# Mutating an antibody Fv against a Coat F domain-containing protein

The starting design is an antibody Fv modelled against a largely helical surface of a Coat F domain-containing protein from Bacillales.

Target sequence: MDPRLAQLLQMTSLYGTLAKFYEHSDPEKHIYFYKMHVQYEMQLVQMYWALHGHEHGQPESHSWDSHYHG

Starting design: VH: EVQLQESGPGLVKPGGSLSLSCAASGFTFSDFWMSWVRQTPERGLEWVAYISSRGGKTYAPSTVKGRFTVSRDNAKNTLYLQMNSLTSEDTAVYYCAAFNLDFLLGESYWGQGTLVTVSS VL: DIQMTQSPASLSASVGDRVTITCRASENVYIWVAWYQQKPGKSPKLLVYNANKLKEGVPSRFSGSGSGTDFSLTISSLQPEDFATYYCQHDLKLPFTFGSGTKLEIK

The predicted pose of the binder on its target:
Amino acid sequence: MDPRLAQLLQMTSLYGTLAKFYEHSDPEKHIYFYKMHVQYEMQLVQMYWALHGHEHGQPESHSWDSHYHG
Amino acid sequence: EVQLQESGPGLVKPGGSLSLSCAASGFTFSDFWMSWVRQTPERGLEWVAYISSRGGKTYAPSTVKGRFTVSRDNAKNTLYLQMNSLTSEDTAVYYCAAFNLDFLLGESYWGQGTLVTVSS
Amino acid sequence: DIQMTQSPASLSASVGDRVTITCRASENVYIWVAWYQQKPGKSPKLLVYNANKLKEGVPSRFSGSGSGTDFSLTISSLQPEDFATYYCQHDLKLPFTFGSGTKLEIK
């Protein structure tokens, strides 16, 4: 696995775990870690597509948004 | 139709206190974080309180911390702001606002605003 | 606290003009910036969230761009109803600070 992809996966997982940990105990931290999780996941998806040549125009990420907004 | 309606305008002397309320309708109030935002021509928009959807967590900036207390009653769909030790610098239009629970949508609803005047 | 530095403070333009308003965050806020429109005597109205997403019902002549620290709001062809004051805001972490506003006036 490309080291950059591995680092993005690790950060995505870390912030997702932190967001879940604070979901009911600290709403302020929950929101912050959730936003960081989303930010790293978007970078992860963009790098995966750049490395594998699956770009089909500018990604709108609308299905991505629906998943994380839902 | 979404509506947020702040209580009517207030005139208070320096050092005094005032309570604001905001009645909400047309959406599931208990799903939203609520906030108070104030505005003057000189300072623009300044948020002064946030409260989590269940009311367990609140935040206020240092300019009003200890003087302003936000609360909510989800059974009555009502947001409150208690303002104490008021000074002329607290004179502003105060808005009630609702934000999506996760803040990712950027969705917000705003009241019409209510004028608070702190003057001798 | 993260400071939002908005420019210009005021701008005169004509109907049909393309205008761009900028906002700079004092630290990285990634994509977590919103833009609001406010007309005299009215409350603010959300136009753009997550840097570049238009709220439902906002005309397509509005667009947001940027990430990190530098953000902009562009109106591609001004209409009479667009003369208002515009505010940026970050919403990465509390406190969610606003820019000082840009008043867009008719030339």

Each chain is numbered sequentially; binder residues are marked VH or VL, and all others belong to the target. VH Trp33 covers target Pro27 and Ile31, while VH Lys57 forms a salt bridge with Asp26. The VL loops follow the helix from Glu28 to Met42, with VL Asp91 pairing with Lys35.

All structures and outcomes are computed rather than measured, each effect being judged from a predicted interface.

## 1. VH Leu105→Ile

VH Leu105, in CDR-H3, has no stable contact with the target. Predicted affinity following the mutation turns out essentially unchanged, so the starting design remains the current lead. Isoleucine also finds no partner, which probably explains the tolerance, although neighbouring VH Leu104 loses contact with target Tyr68.

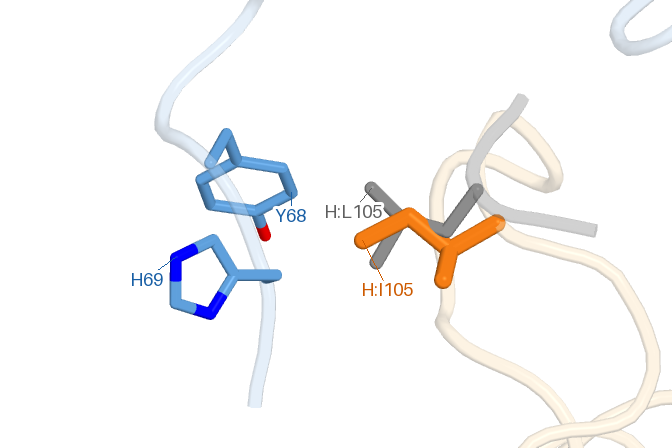
VH Leu105→Ile is shown with the old side chain gray, the new one orange, and target Tyr68 and His69 blue. Each close-up shows one of several predicted models, with close polar atoms joined by dashes; the text follows the consensus of the predictions, so the two can differ.

## 2. VH Tyr59→Asn and VL Asp91→Ala

VH Tyr59 grazes target Glu28, while VL Asp91 holds Lys35 through a salt bridge and a backbone hydrogen bond. The predicted affinity conferred by this pair trails that of the current lead. The variant cannot be placed reliably on the target. Losing the charge that pairs with Lys35 is a plausible cause, but either mutation could contribute.

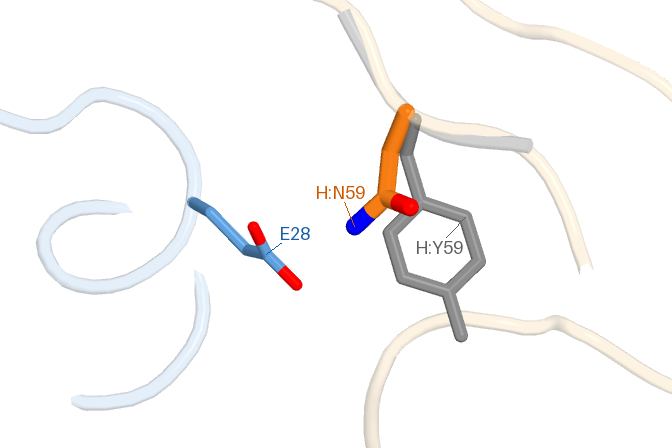
VH Tyr59→Asn appears near target Glu28, with the variant overlaid on the earlier design's pose.

## 3. VH Ser52→Asp and VH Asp102→Asn

VH Ser52 rests against target Pro27, and VH Asp102 brushes Tyr34, Tyr68 and His69. If both mutations are introduced, binding is expected to stay about the same, and neither is kept. VH Asp52 preserves the proline contact, while VH Asn102 gives up only marginal contacts that presumably contribute little.

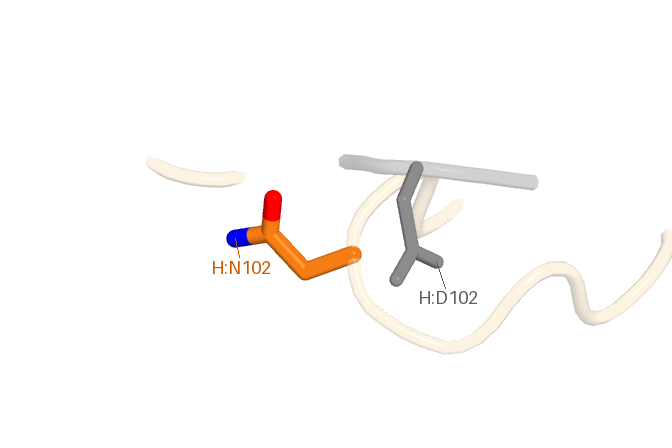
VH Asp102→Asn is shown with the old binder overlaid on the new pose and no target residue close enough to draw.

## 4. VH Trp33→Tyr and VH Leu101→Ile

VH Trp33 lies against target Pro27 and Ile31, and VH Leu101 just reaches Ile31. The variant is predicted to bind about as strongly as the current lead, which stays. VH Tyr33 keeps both contacts, and VH Ile101 skims His30 and Tyr34. The binder shifts, letting VH Arg54 hydrogen-bond to His24 and VL Trp32 meet Gln39, without evident net benefit.

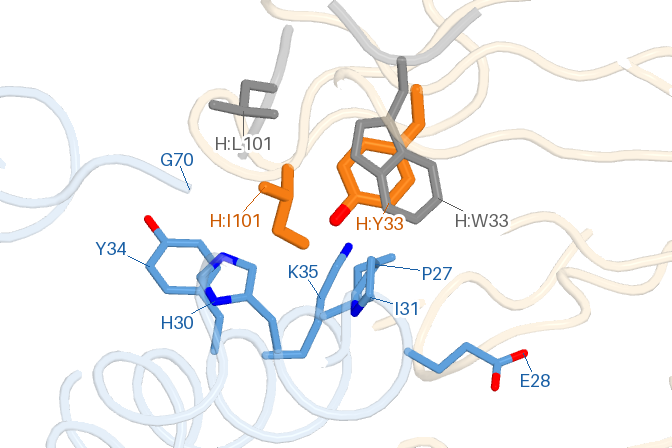
VH Trp33→Tyr and VH Leu101→Ile are drawn among target residues including Pro27, His30, Ile31 and Tyr34.

## 5. VH Ser52→Val and VL Leu92→Tyr

VH Ser52 contacts target Pro27, and VL Leu92 leans on target Tyr32. Think of this pair as a predicted downgrade to binding. The modelled placement is too uncertain to supply new contacts. Branched valine or bulky tyrosine might crowd the interface, but their effects cannot be separated.

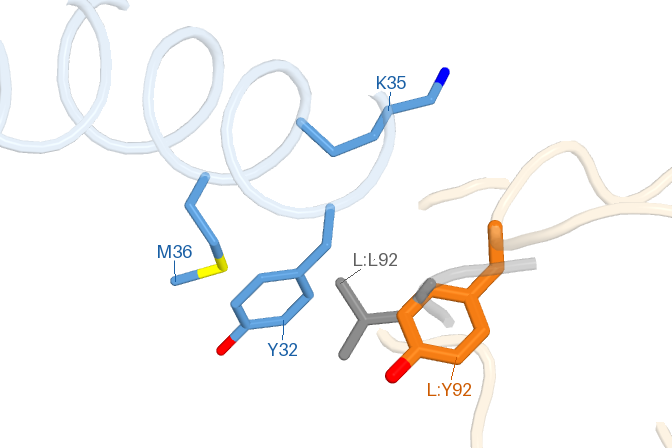
VL Leu92→Tyr is shown with target Tyr32, Lys35 and Met36.

## 6. VH Trp33→Tyr and VH Thr58→Ser

VH Trp33 covers target Pro27 and Ile31, whereas VH Thr58 has no lasting partner. Predicted affinity following these mutations turns out higher, and the variant becomes the current lead.

The binder settles differently: VH Tyr33 retains Ile31, VH Tyr50 joins it there, and VH Leu101 meets His30 and Tyr34, while VH Leu104 leaves Tyr68. The smaller ring may permit this fit, but it brings no gain alongside VH Ile101 in variant 4, so the credit belongs to the pair.

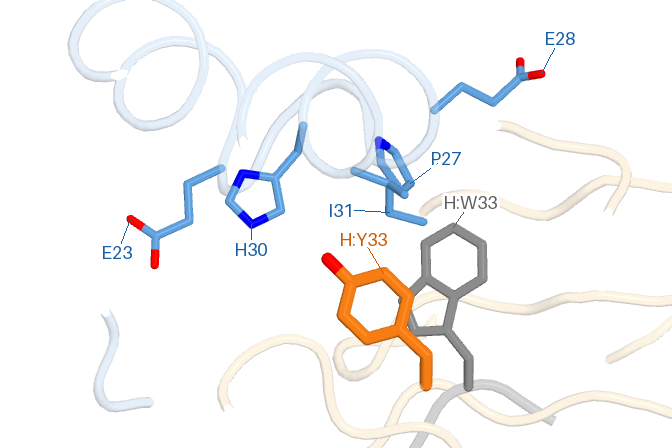
VH Trp33→Tyr is shown with target Glu23, Pro27, Glu28, His30 and Ile31.

## 7. VL Asp91→Glu

VL Asp91, in CDR-L3, makes the salt bridge to target Lys35. The computed affinity conferred by glutamate trails that of the current lead. The backbone hydrogen bond survives, but the salt bridge disappears, as do the contacts of VH Tyr33 with Ile31 and VH Leu101 with Tyr34. Since charge is conserved, the extra methylene probably misplaces the carboxylate.

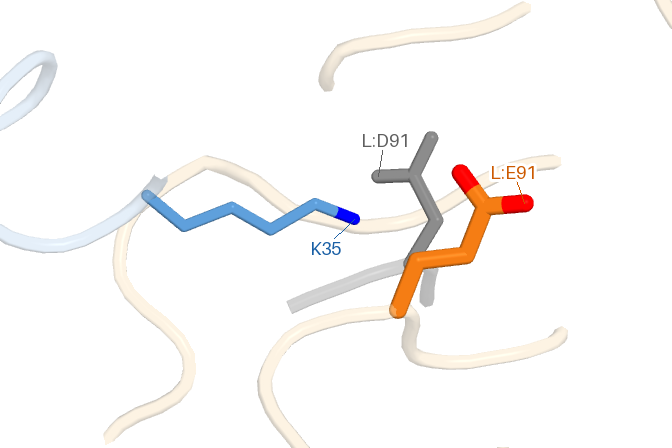
VL Asp91→Glu appears beside target Lys35.

## 8. VH Asp102→Asn and VL Tyr30→Phe

VH Asp102 now has no consistent contact, while VL Tyr30 lies across target Met36 and Gln39. If these mutations are introduced, modelled binding stays about the same, and neither is kept. VL Phe30 holds both contacts, suggesting that the hydroxyl is dispensable. VH Asn102 grazes Tyr34, VH Tyr33 reaches Pro27 and VH Arg54 hydrogen-bonds to His24, with no apparent overall gain.

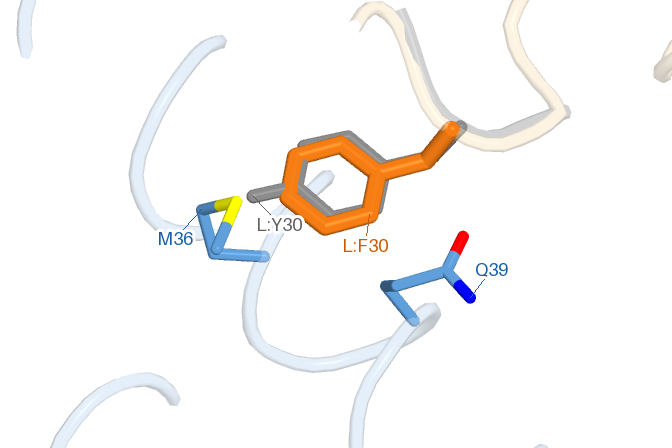
VL Tyr30→Phe is drawn with target Met36 and Gln39.

## 9. VH Ser52→Asn and VH Phe103→Tyr

VH Ser52 sits against target Pro27, and VH Phe103 lacks a regular partner. The variant is predicted to bind more strongly than the current lead and replaces it.

VH Asn52 only brushes His24 and Pro27, and VH Tyr103 remains unengaged. However, VH Tyr33 now touches and hydrogen-bonds to His30, and VH Arg54 lies against His24. The benefit may therefore be indirect, and could come from either mutation.

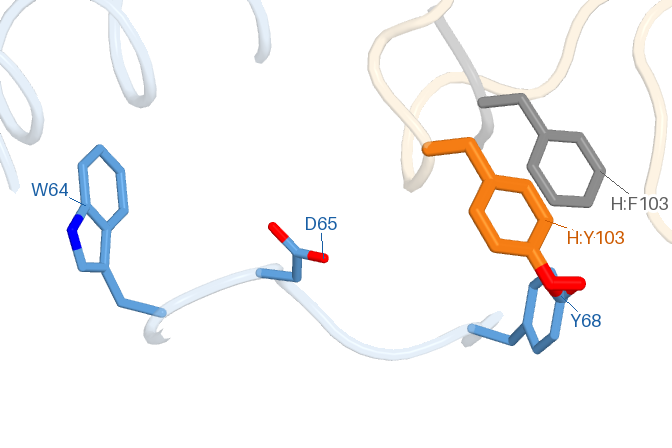
VH Phe103→Tyr is shown with target Trp64, Asp65 and Tyr68.

## 10. VH Tyr59→Trp and VH Asp102→Val

In the current lead, VH Tyr59 rests on target Glu28, and VH Asp102 skims Tyr34 and His69. This pair amounts to a large downgrade in predicted binding. VH Trp59 keeps Glu28 and VH Val102 meets His67 and His69, but VH Tyr33 loses His30 and VH Phe99 loses Ile31. The new contacts seem a poor exchange for those on the helix.

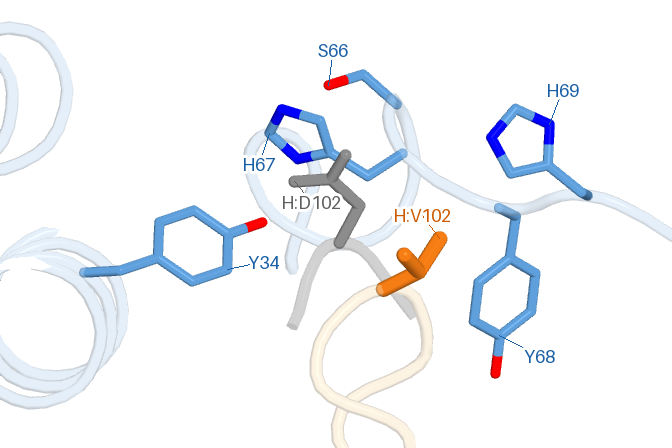
VH Asp102→Val appears with target Tyr34 and Ser66 through His69.

## 11. VH Lys57→Val and VL Leu92→Gln

VH Lys57 lies along target Ser25 and Pro27, and VL Leu92 against target Tyr32. Predicted affinity following these mutations turns out lower. VH Val57 scarcely reaches Pro27, VL Gln92 makes only glancing contacts around Tyr32, and both VH Tyr33 and VH Phe99 release Ile31. Shortening one side chain and making the other polar probably loosens the fit.

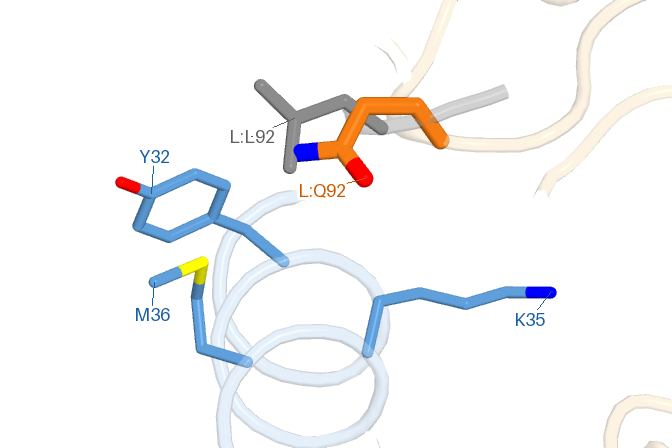
VL Leu92→Gln is shown with target Tyr32, Lys35 and Met36.

## 12. VH Ser58→Asn and VL Leu94→Gln

VH Ser58 lightly touches target Pro27, while VL Leu94 nestles among Pro27, Glu28 and Ile31. The predicted affinity conferred by the pair falls far below that of the current lead.

The binder shifts, and VH Asn58 hydrogen-bonds to Glu28, but VL Gln94 retains only Glu28. VH Tyr33 loses His30, and VH Phe99 loses Ile31. An added polar bond apparently cannot compensate for disturbing this largely hydrophobic patch.

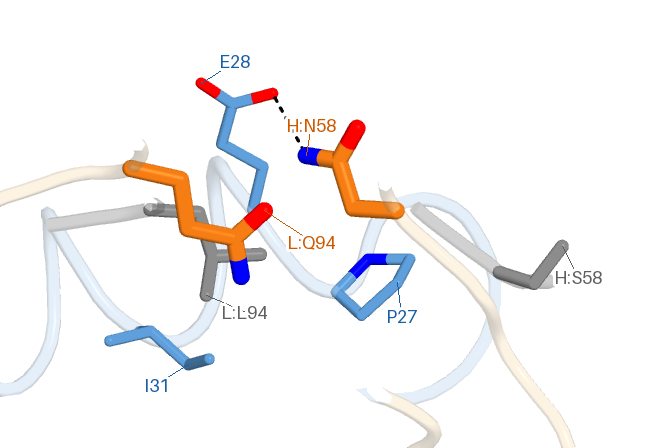
VL Leu94→Gln and VH Ser58→Asn are drawn with target Pro27, Glu28 and Ile31.

## 13. VL Ile31→Pro and VL Leu94→Phe

VL Ile31 contacts target Met42, and VL Leu94 contacts target Pro27, Glu28 and Ile31. If both are replaced, binding is expected to weaken.

VL Pro31 keeps Met42, and VL Trp32 gains a hydrogen bond to the Lys35 backbone. VL Phe94 misses Pro27, however, and VH Tyr33 and VH Phe99 again lose target His30 and Ile31, respectively. The flat ring may fit less well than leucine, or proline may distort CDR-L1.

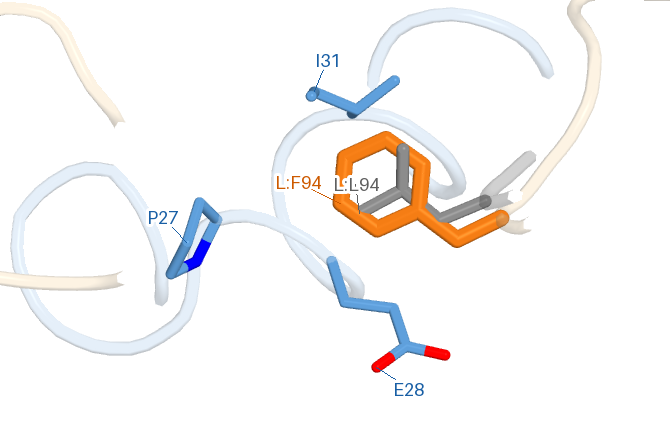
VL Leu94→Phe appears with target Pro27, Glu28 and Ile31.

## 14. VH Arg54→Gln

VH Arg54, in CDR-H2, lies against target His24 and hydrogen-bonds to it. The variant is predicted to bind less strongly than the current lead. Glutamine makes no lasting contact, and VH Phe99 loses Ile31. Although glutamine can donate hydrogen bonds, it probably lacks the reach needed here.

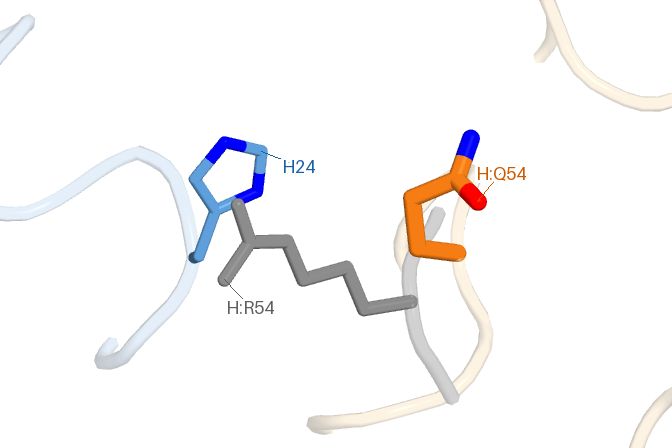
VH Arg54→Gln is shown with target His24.

## 15. VH Ser58→Glu and VL Trp32→Leu

VH Ser58 grazes target Pro27, while VL Trp32 spans Lys35, Val38 and Gln39. Think of these mutations as a severe predicted downgrade to binding. No dependable arrangement emerges, so contacts cannot explain the result. Leucine may cover the helix poorly, or the new glutamate may be repelled by target Glu28.

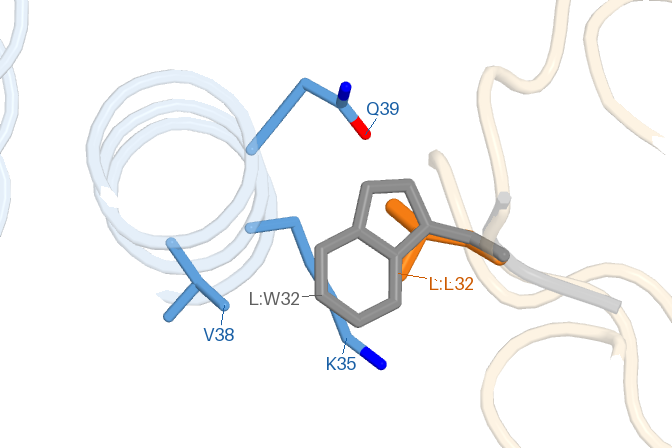
VL Trp32→Leu appears with target Lys35, Val38 and Gln39, with the variant overlaid on the earlier design's pose.

## 16. VL Trp32→Phe

VL Trp32, lying over target Lys35, Val38 and Gln39, is now mutated alone. Predicted affinity turns out higher, and the mutation is kept.

Phenylalanine preserves these contacts. Elsewhere, VH Asn52 gains a hydrogen bond to the His24 backbone, although VH Asp102 approaches the like-charged Glu23. The smaller ring may let the whole Fv seat better while retaining an aromatic face.

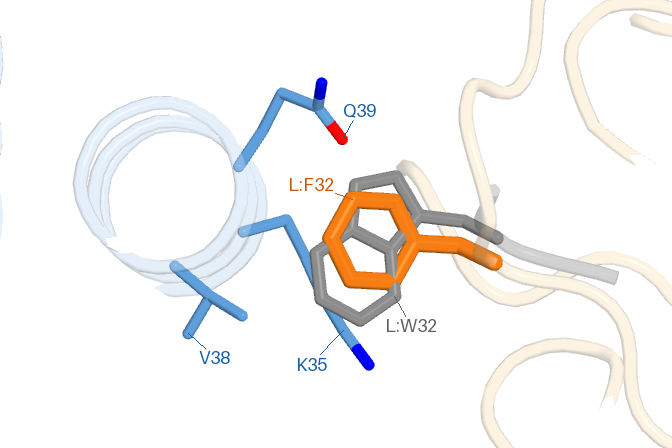
VL Trp32→Phe is drawn with target Lys35, Val38 and Gln39.

## The resulting design

Variant 16 is the best overall, with predicted binding far better than that of the starting design. It carries VH Trp33→Tyr, VH Ser52→Asn, VH Thr58→Ser, VH Phe103→Tyr and VL Trp32→Phe.

Final design: VH: EVQLQESGPGLVKPGGSLSLSCAASGFTFSDFYMSWVRQTPERGLEWVAYINSRGGKSYAPSTVKGRFTVSRDNAKNTLYLQMNSLTSEDTAVYYCAAFNLDYLLGESYWGQGTLVTVSS VL: DIQMTQSPASLSASVGDRVTITCRASENVYIFVAWYQQKPGKSPKLLVYNANKLKEGVPSRFSGSGSGTDFSLTISSLQPEDFATYYCQHDLKLPFTFGSGTKLEIK

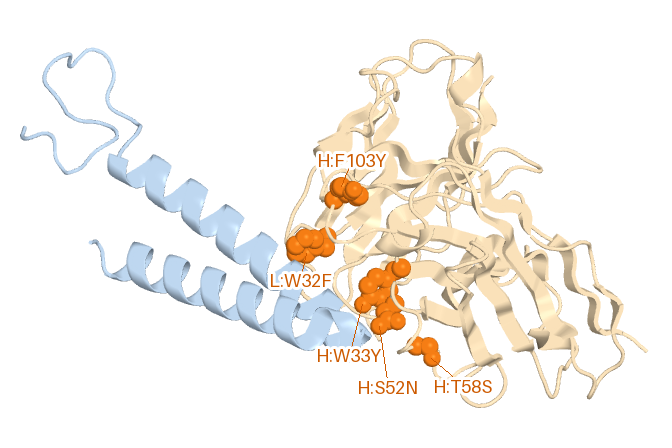
The final complex shows the target in pale blue, the binder in pale orange, and side chains that differ from the start as orange spheres.

## What the target asks of a binder

Single mutations give the clearest guidance. The predictions favor aspartate over glutamate at VL 91 to pair with target Lys35, a long arginine at VH 54 to reach His24, and a compact aromatic ring at VL 32 across Lys35, Val38 and Gln39.

Paired mutations give more tentative support to hydrophobic coverage of the helix, with leucine at VL 94 against target Pro27 and Ile31 and leucine at VL 92 against Tyr32. In the favored arrangement, VH Tyr33 hydrogen-bonds to His30, VH Asn52 to the His24 backbone, and VH Lys57 extends along Ser25 and Pro27. VH Phe99 and VH Leu101 add further cover to target Ile31.

Conservative changes appear tolerated at VH 102, VH 105 and VL 30. The predictions argue against polar or bulkier replacements for the CDR-L3 leucines, against breaking the Lys35 salt bridge, and against gaining new contacts at the expense of target His30 and Ile31.